Substitutions in a minibinder against a Bifidobacterium LpdD-like protein

The target was the LpdD-like chaperone-like domain-containing protein from Bifidobacterium.

Target sequence: MEDMMEFGKEECGVQVRALLERQGADVLVQLVGGDVPHYGVIVTVDRAGEARSIALPSRPGHVHQETAIAEPFALRLHAALLPPGTRSDTKPDAKLGVKSGVNEKSKEGEKGVTASPLASGNVMVASGVHVNAITPKQMRAVFRMCERLGERAADWLERHPVDALEEVFASSSDTGSERIGRE

Starting minibinder sequence: SESKEFVEFFNQLFKLYKKLMKLKKSGKLNEKEKEKIRKELIKLVKKYSKKIKDKKDLAKLMIFYAFLMSQL

Predicted complex (target, then binder):
């Protein structure tokens, strides 16, 4: 029913919009704004939470600040697609889990439950927010707007969950379903 | 949400962003220049992580930091 949403914000003379579209359980968002519409980066986050990004062609010397915006946005939407009660935002505990000099990936293998929950769908964010001669104040505003739009999109997704579609493979004999009257 | 320290750290990150853009545009971003920028980024994080007490503010700045590191 509601598979298309738009969220918008304007600060410091810069407008940003998040155009959200569902396809089944998957979510696509386009972050659009600034002076020159384009696509600078695509970020994907799969159901397991693995993020990947692709920088699209751009003019020489252009640095893709869209990655700094699109990846946190995509990860927030991924978290909103996790099953309820598996989100880690219920309460920050005493220690941050930050050990001196310890990288994070070694903690996964030690603490028992290794199976990560799966989100209901994949997330893709295409970002094209470009401001000519961006100032520090404008860049802070873009980061802030995208954070707020991500919160609104995530909240909307949490309130309108859909289940992941299951794959059905036509393989192996199915002896259980034929018990009823054949033979 | 914009304390004096938040704005100071952000502005320092922005100066490094501009330096990075200039080096990329001129084709002078070699491994020596990358290492100089990495060292400056680490120095800034050490300085401001002690000054910024709001965890959410620090996390926002670390996003910009991570972006800059990814360009090196």
């Amino acid at each position: 029913m509601e598979d298309m949403m738009e969220f918008g914000k304007e600060e410091c003379g810069v407008q940003v919009r998040a155009l959200l579209e569902r396809q089944g359980a998957d979510v696509l968002v386009q972050l659009v704004g600034g002076d020159v519409p384009h696509y600078g980066v695509i970020v994907t986050v799969d159901r397991a939470g693995e993020a990947r990004s692709i920088a699209l062609p751009s003019r020489p010397g252009h640095v893709h600040q869209e990655t700094a915006i699109a990846e946190p946005f995509a990860l927030r939407l991924h978290a909103a697609l996790l099953p309820p009660g598996t989100r880690s935002d219920t309460k920050p505990d005493a220690k941050l889990g930050v050990k001196s000099g310890v990288n994070e990936k070694s903690k996964e293998g030690e603490k028992g439950v290794t199976a990560s929950p799966l989100a209901s769908g994949n997330v893709m964010v295409a970002s094209g927010v470009h401001v000519n001669a961006i100032t520090p104040k404008q860049m802070r505003a873009v980061f802030r707007m995208c954070e707020r739009l991500g919160e609104r999109a995530a909240d909307w997704l949490e309130r309108h969950p859909v289940d992941a579609l299951e794959e059905v493979f036509a393989s192996s004999s199915d002896t259980g379903s034929e018990r009823i009257g054949r033979e | 949400s914009e304390s004096k320290e938040f704005v100071e750290f952000f502005n320092q990150l922005f100066k490094l962003y501009k330096k990075l853009m200039k080096l990329k545009k001129s084709g002078k971003l070699n491994e020596k220049e990358k290492e100089k920028i990495r060292k400056e980024l680490i120095k800034l994080v050490k300085k401001y992580s002690k000054k910024i007490k709001d965890k959410k503010d620090l996390a926002k700045l670390m996003i910009f930091y991570a972006f800059l590191m990814s360009q090196l």

Every structure and every change in binding described here was computed, and none was measured.

1. F10Y probably left the binder holding the target less tightly than the starting design, by the prediction. The substitution added a hydroxyl to an aromatic ring on the binder's first helix. Neither version could be placed on the target reliably, so no contact could explain the loss. Phe10 stayed.

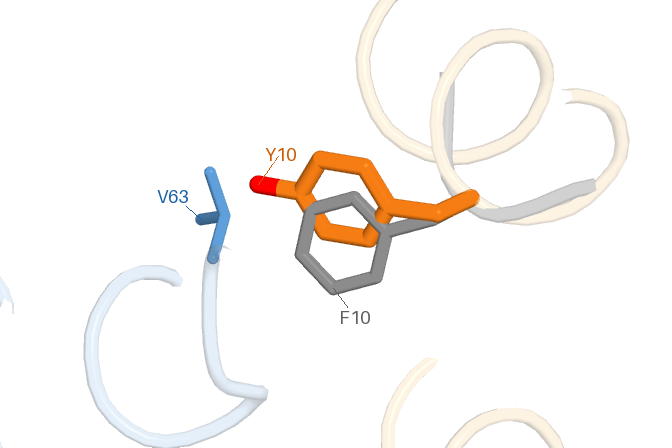
F10Y near target Val63, with the old binder laid onto the new pose, the old side chain in gray, the new one in orange and the target in blue. Each close-up shows one of several predicted models, with close polar atoms joined by dashes; the discussion ignores those that don't recur across predictions.

2. The predicted effect of V7T on affinity was detrimental. Threonine kept the branched shape of binder Val7, also on the first helix, but exchanged a methyl for a hydroxyl. A preference for a nonpolar group here was possible, though the docking was too uncertain in both designs to say. Val7 was retained.

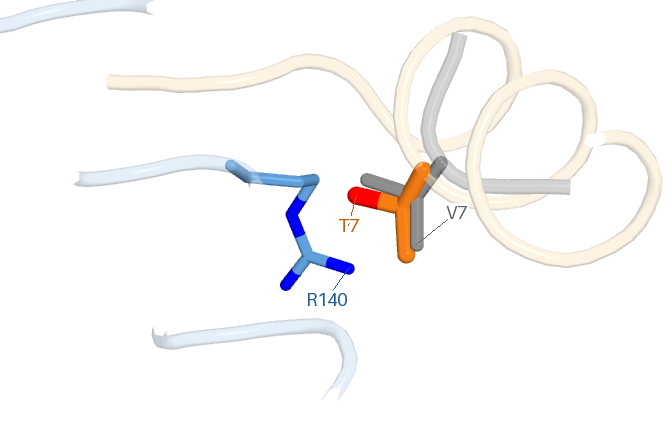
V7T beside target Arg140.

3. The modelled interface after M21I was plausibly less stable. Farther along the binder's first helix, a flexible methionine had become a stiffer, branched isoleucine. Again neither design had a trustworthy binding mode, which left the cause open, and the starting sequence remained the best design so far.

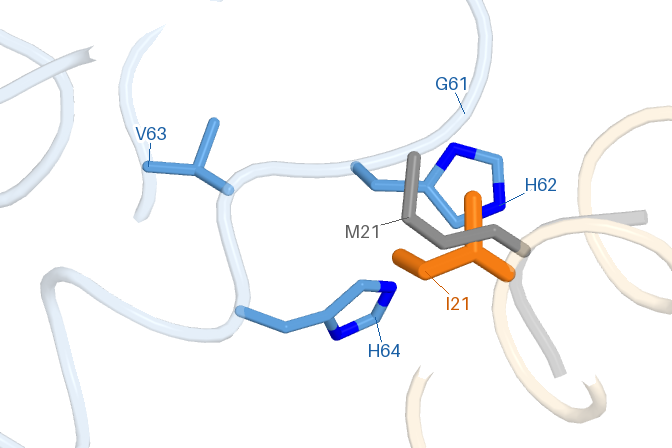
M21I with target Gly61, His62, Val63 and His64.

4. In silico, the K60R variant's affinity improved over the best design so far. The binder now took up a well-defined position, with Arg60 on its third helix forming a salt bridge to Glu147 on a target helix. Lysine carried the same charge, so the gain presumably came from arginine's longer reach and its flat guanidinium group, which pairs well with a carboxylate. K60R was carried forward.

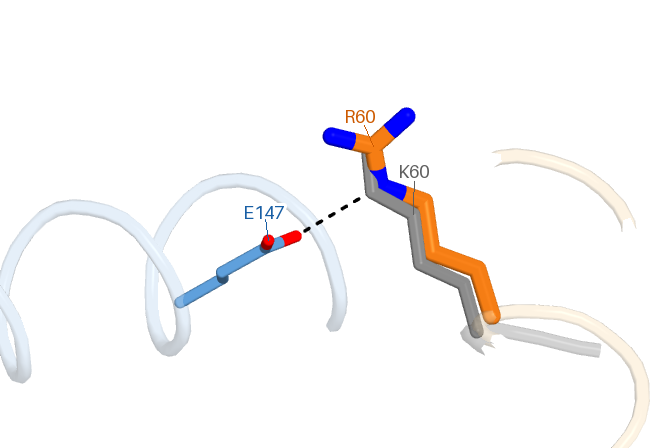
K60R and target Glu147.

5. F10E + I63F probably left the binder with far weaker predicted binding. Binder Phe10 had rested against target Met139, Arg140 and Phe143, and binder Ile63, on the third helix, against target Ala68 and Pro72. Afterward the complex could no longer be modelled with confidence. A carboxylate may have been costly on that largely nonpolar surface, or the new ring may have been too bulky, but the effects could not be separated. Both substitutions were dropped.

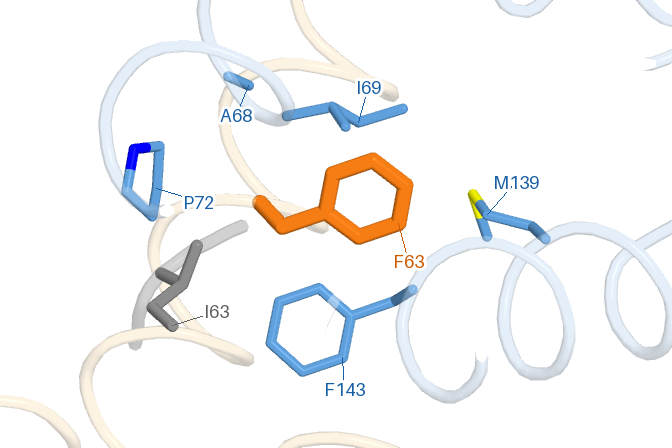
I63F among target Ala68, Ile69, Pro72, Met139 and Phe143.

6. For F67L, the computed effect on affinity was unfavorable. Binder Phe67, on the third helix, had covered target Val63, His64, Gln65, Thr67 and Ala68, where a loop runs into a helix. Leucine reached only His64, and binder Lys24 also came away from target Gly61 and Val63. Hydrophobicity alone was apparently insufficient, and the breadth of the ring seemed to matter. Phe67 stayed.

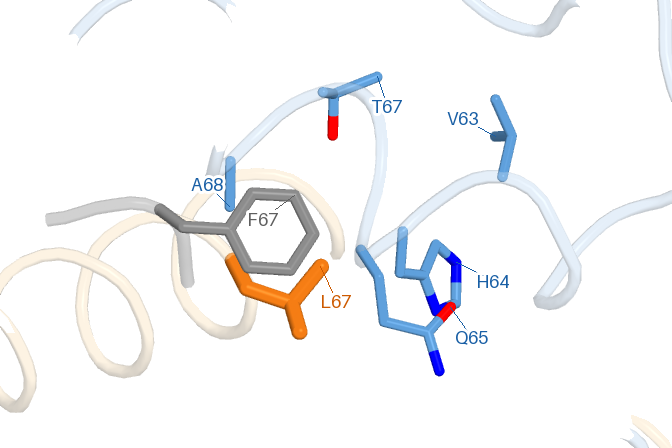
F67L against target Val63, His64, Gln65, Thr67 and Ala68.

7. After M21E, the predicted interface was plausibly more stable. Binder Glu21 leaned on target Val63 as methionine had, while binder Tyr17 gained packing against target Gln65. Binder Arg60 also came close to target Arg148, a meeting of like charges that was unlikely to help. Glutamate may have kept the useful contact through its methylenes while offering solvent a polar tip, though the contacts gave no clear explanation. M21E was kept.

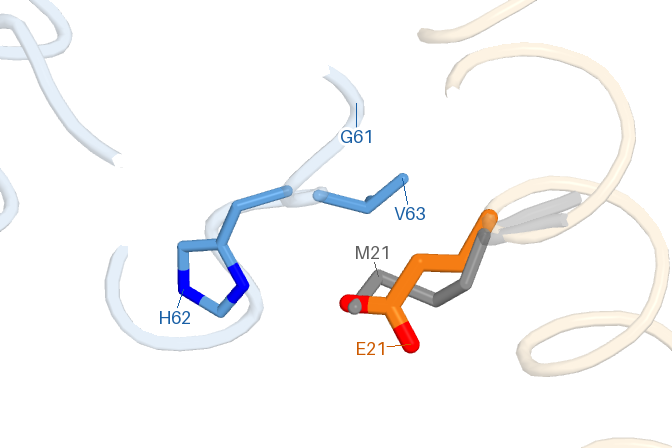
M21E alongside target Gly61, His62 and Val63.

8. The F67Q variant's computed affinity declined relative to the best design so far. Binder Gln67 hydrogen-bonded to the backbone of target His64 and Ala68 and still packed against Gln65 and Ala68, and binder Phe64 picked up target Gln65. However, binder positions 17, 20 and 67 all lost their packing against target Val63, and Tyr17 lost its hydrogen bond to target Gln65. The new polar bonds seemingly could not repay the loss of the ring, so phenylalanine was retained.

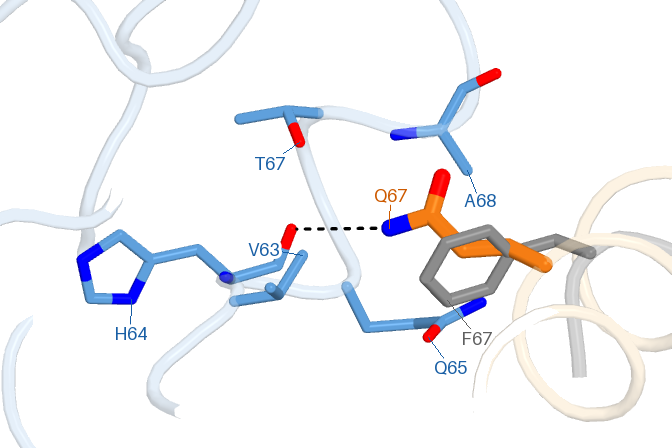
F67Q with target Val63, His64, Gln65, Thr67 and Ala68.

9. Q71K probably loosened the binder's modelled hold on the target. Near the end of the binder's third helix, both glutamine and lysine lay against target Val63. Elsewhere, binder Tyr17 stopped packing against target Gln65, and binder Arg60 moved away from target Arg148. Those changes should have pulled in opposite directions, so the contacts did not settle the cause. The substitution was set aside.

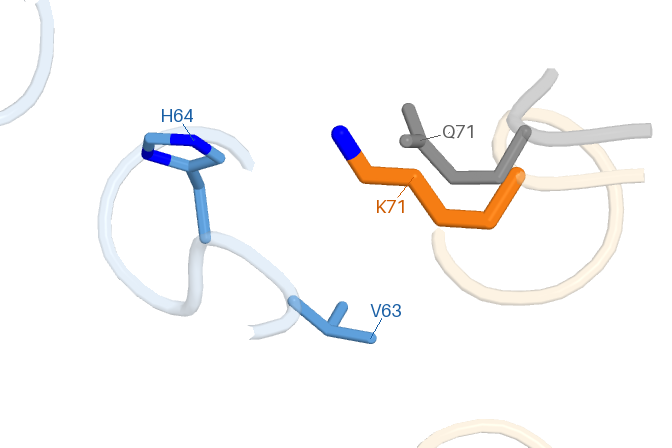
Q71K next to target Val63 and His64.

10. From V7I, essentially no effect on affinity was expected. Binder Ile7 met target Arg140 just as valine had, and the extra carbon found no new partner. Binder Arg60 again drew away from target Arg148, without evident benefit. Together with round 2, this suggested that either nonpolar branched residue served better than threonine. The best design so far kept Val7.

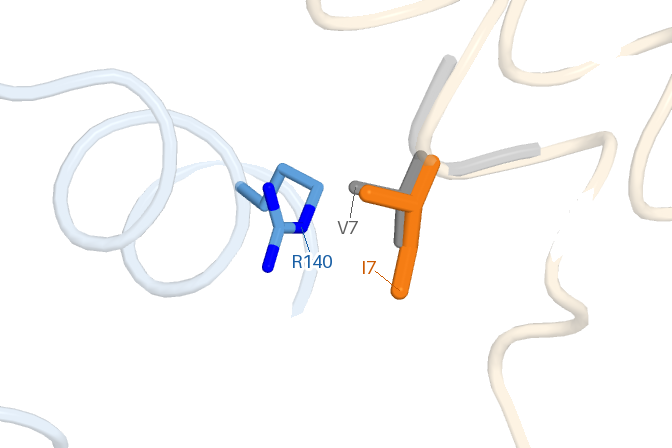
V7I beside target Arg140.

11. The computed interface after E2L + F10W + F14H + Y17R was plausibly far less stable. Binder Glu2, in the loop before the first helix, had formed salt bridges with target Arg140 and Arg144. Binder Phe10 and Phe14 had covered the patch around target Pro136 and Met139, and binder Tyr17 had touched target Val63, Gln65 and Met139, with a hydrogen bond to Gln65. The variant had no dependable placement at all. Removing an acid while making the packing face more polar and altering its shape was a likely cause, but no single substitution could be blamed. None was kept.

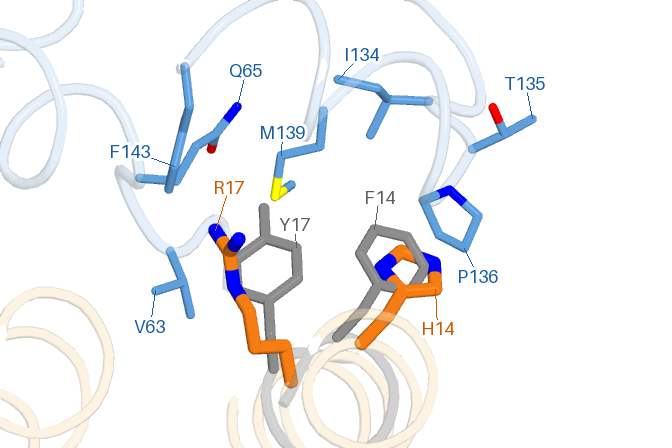
F14H + Y17R, with the variant laid onto the earlier design's pose, near target Val63, Gln65, Pro136, Met139 and Phe143.

12. In silico, the affinity of the F6Y + Y17M variant rose above that of the best design so far. On the binder's first helix, Tyr6 only grazed target Arg140, where phenylalanine had packed, and Met17 kept target Met139 but gave up Val63 and Gln65. Binder Glu2 gained packing against target Arg144, and binder Lys56 formed a salt bridge with target Glu151. Meanwhile binder Phe10, Asn11 and Lys24 lost contacts with target Phe143, Arg140 and Val63, respectively. A small resettling may have favored the charged pairs, but so mixed an exchange did not clearly explain the gain. Both substitutions went forward.

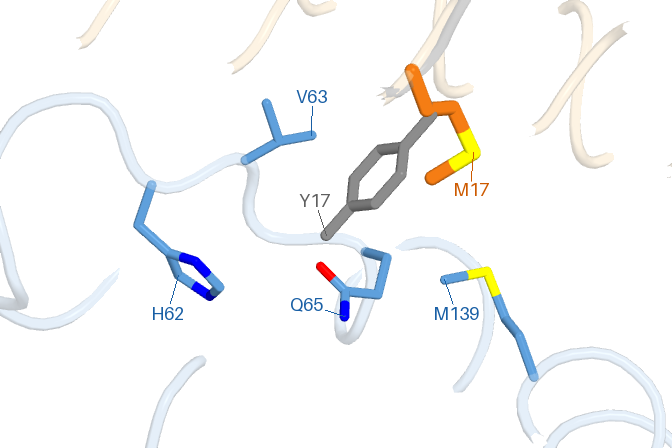
Y17M among target His62, Val63, Gln65 and Met139.

13. A66K probably tightened predicted binding. Binder Ala66, on the third helix, had made no lasting contact with the target, whereas lysine formed a salt bridge with target Glu71. The simplest reading was that a long, positive side chain reached an acid beyond alanine's range without disturbing the other contacts. Lys66 joined the best design so far.

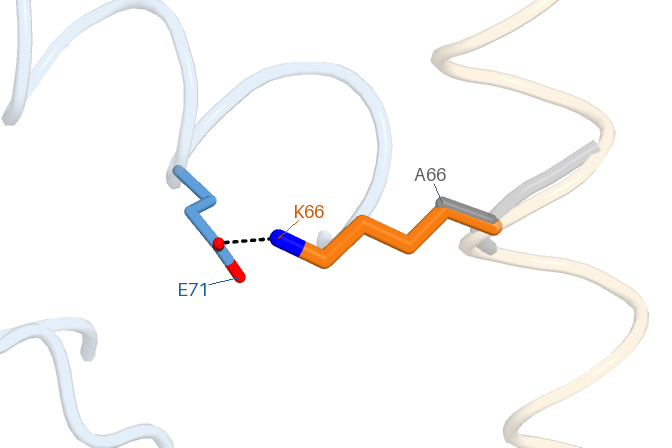
A66K and target Glu71.

14. The predicted effect of F9W + L13Q + A59K + Q71K on affinity was beneficial. On the first helix, binder Gln13 hydrogen-bonded to target Gln65, where leucine had had no consistent partner. Binder positions 9 and 59 had no persistent target contact before or after, and position 71 lost its faint touch on target Val63. Binder Met17 now reached Val63, and binder Glu21 packed against target His62 and hydrogen-bonded to it. In exchange, binder Phe64 left target Ala68, binder Phe67 left target Thr67, and the salt bridge from binder Lys66 disappeared. A closer fit along the target loop may have outweighed these losses. All four substitutions were kept, though none could be credited individually, and Q71K alone had been unfavorable in round 9.

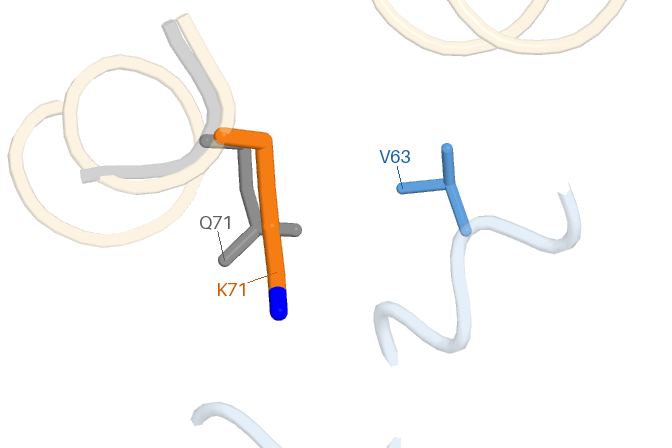
Q71K near target Val63.

15. With F14L + E21D + R60L + L68V, the modelled interface was plausibly much less stable. Binder Phe14 had covered target Ile134, Thr135, Pro136 and Met139, but the binder shifted and Leu14 merely brushed target Gln65. Binder Leu60 lay against target Phe143 in place of the salt bridge to Glu147. Binder Asp21 stayed on target His62 and Val63, while binder position 68 lost its light contact with target Gln65. The hydrogen bond from binder Gln13 and the loop contacts of binder Leu20 and Lys24 also went, and binder Lys56 and Lys59 approached the like-charged target Arg148 and Arg76. Shortening several anchoring side chains at once presumably let the binder slip. The set was discarded.

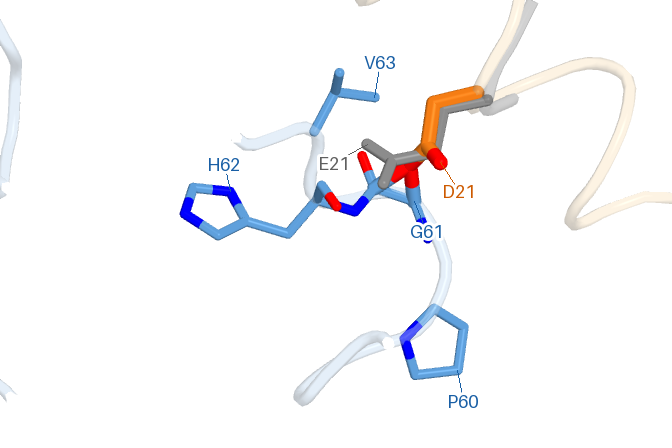
E21D, with the old binder laid onto the new pose, beside target Pro60, Gly61, His62 and Val63.

16. The R60I variant's computed affinity fell far below that of the best design so far. Binder Arg60 had both packed against target Glu147 and paired with its charge. Isoleucine only skimmed target Phe143 and Glu147, and new packing of binder Tyr6 against target Arg140 did not compensate. Because this substitution stood alone, it supported the inference from round 4 that the site favored arginine's combination of reach, charge and shape. Arg60 stayed.

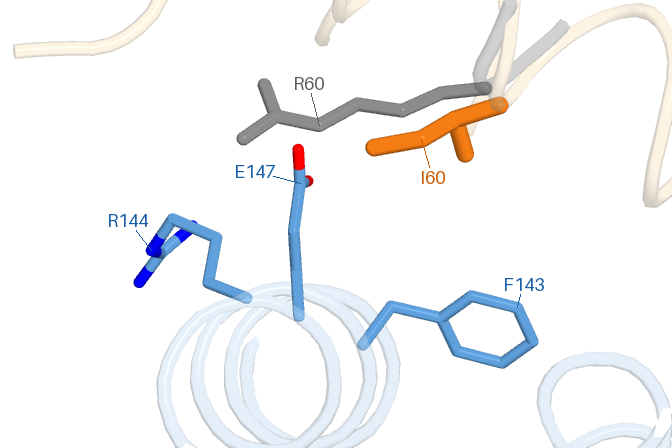
R60I facing target Phe143, Arg144 and Glu147.

17. N11K + E21I + K24R + L68I probably left the binder less tightly bound in the prediction. Binder Ile21 still touched target Val63 but lost glutamate's hydrogen bonds to target His62 and the Val63 backbone. Binder Lys11 lost asparagine's glancing contact with target Pro136 and Arg140, and binder position 68 remained marginal. Binder Arg24 kept target Gly61 and, along with binder Lys71, gained Val63, while binder Leu20 lost it. The missing hydrogen bonds were a reasonable suspect, and isoleucine at 21 had also fared poorly in round 3, but this round did not isolate it. None of the four was kept.

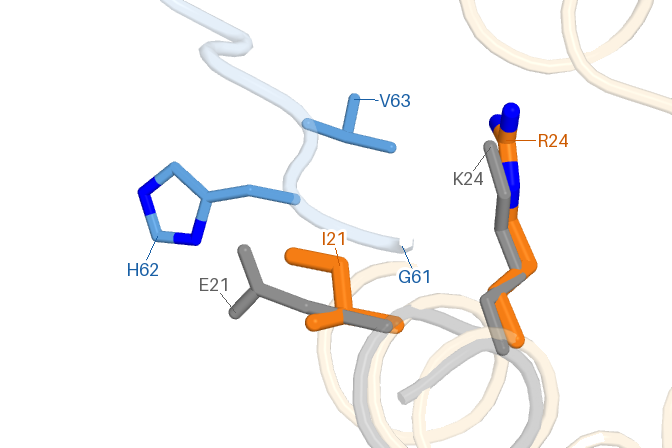
E21I + K24R along target Gly61, His62 and Val63.

The best design overall came from round 14 and carried F6Y + F9W + L13Q + Y17M + M21E + A59K + K60R + A66K + Q71K. It was predicted to bind far better than the starting design, with a confidently modelled interface.

Final minibinder sequence: SESKEYVEWFNQQFKLMKKLEKLKKSGKLNEKEKEKIRKELIKLVKKYSKKIKDKKDLKRLMIFYKFLMSKL

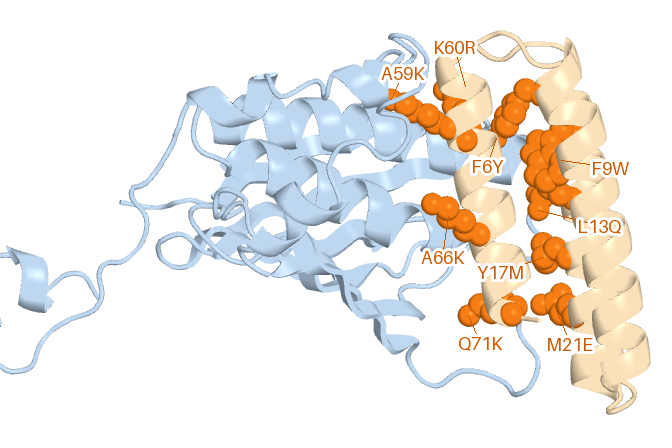
The whole final complex, with the target in pale blue, the binder in pale orange and the side chains that differ from the start as orange spheres.

Against this target, the predictions favored a nonpolar binding face supported by well-placed charges. The clearest single preferences were on the binder's third helix: arginine at 60 to pair with target Glu147, and phenylalanine at 67 to span target Val63, His64, Gln65 and Ala68. Between them, binder Ile63 and Phe64 met target Phe143. On the first helix, binder Phe10 and Phe14 covered the patch around target Pro136 and Met139, and valine or isoleucine at 7 lay against target Arg140.

Around that face, the favored design placed an acid at binder position 2 opposite target Arg140 and Arg144, and a glutamine at 13 to bond with target Gln65. Binder Met17 and Leu20 covered target Val63, binder Glu21 hydrogen-bonded to the same loop, and binder Lys24 and Lys25 rested against target Gly61. Of these, only Glu21 was supported by a substitution made alone.

The predictions disfavored lysine or an aliphatic residue at binder position 60, a smaller or polar side chain at 67, threonine at 7 and isoleucine at 21. Every variant that replaced binder Phe10 or Phe14 also lost predicted affinity, although mostly alongside other substitutions, so both rings appeared best left in place.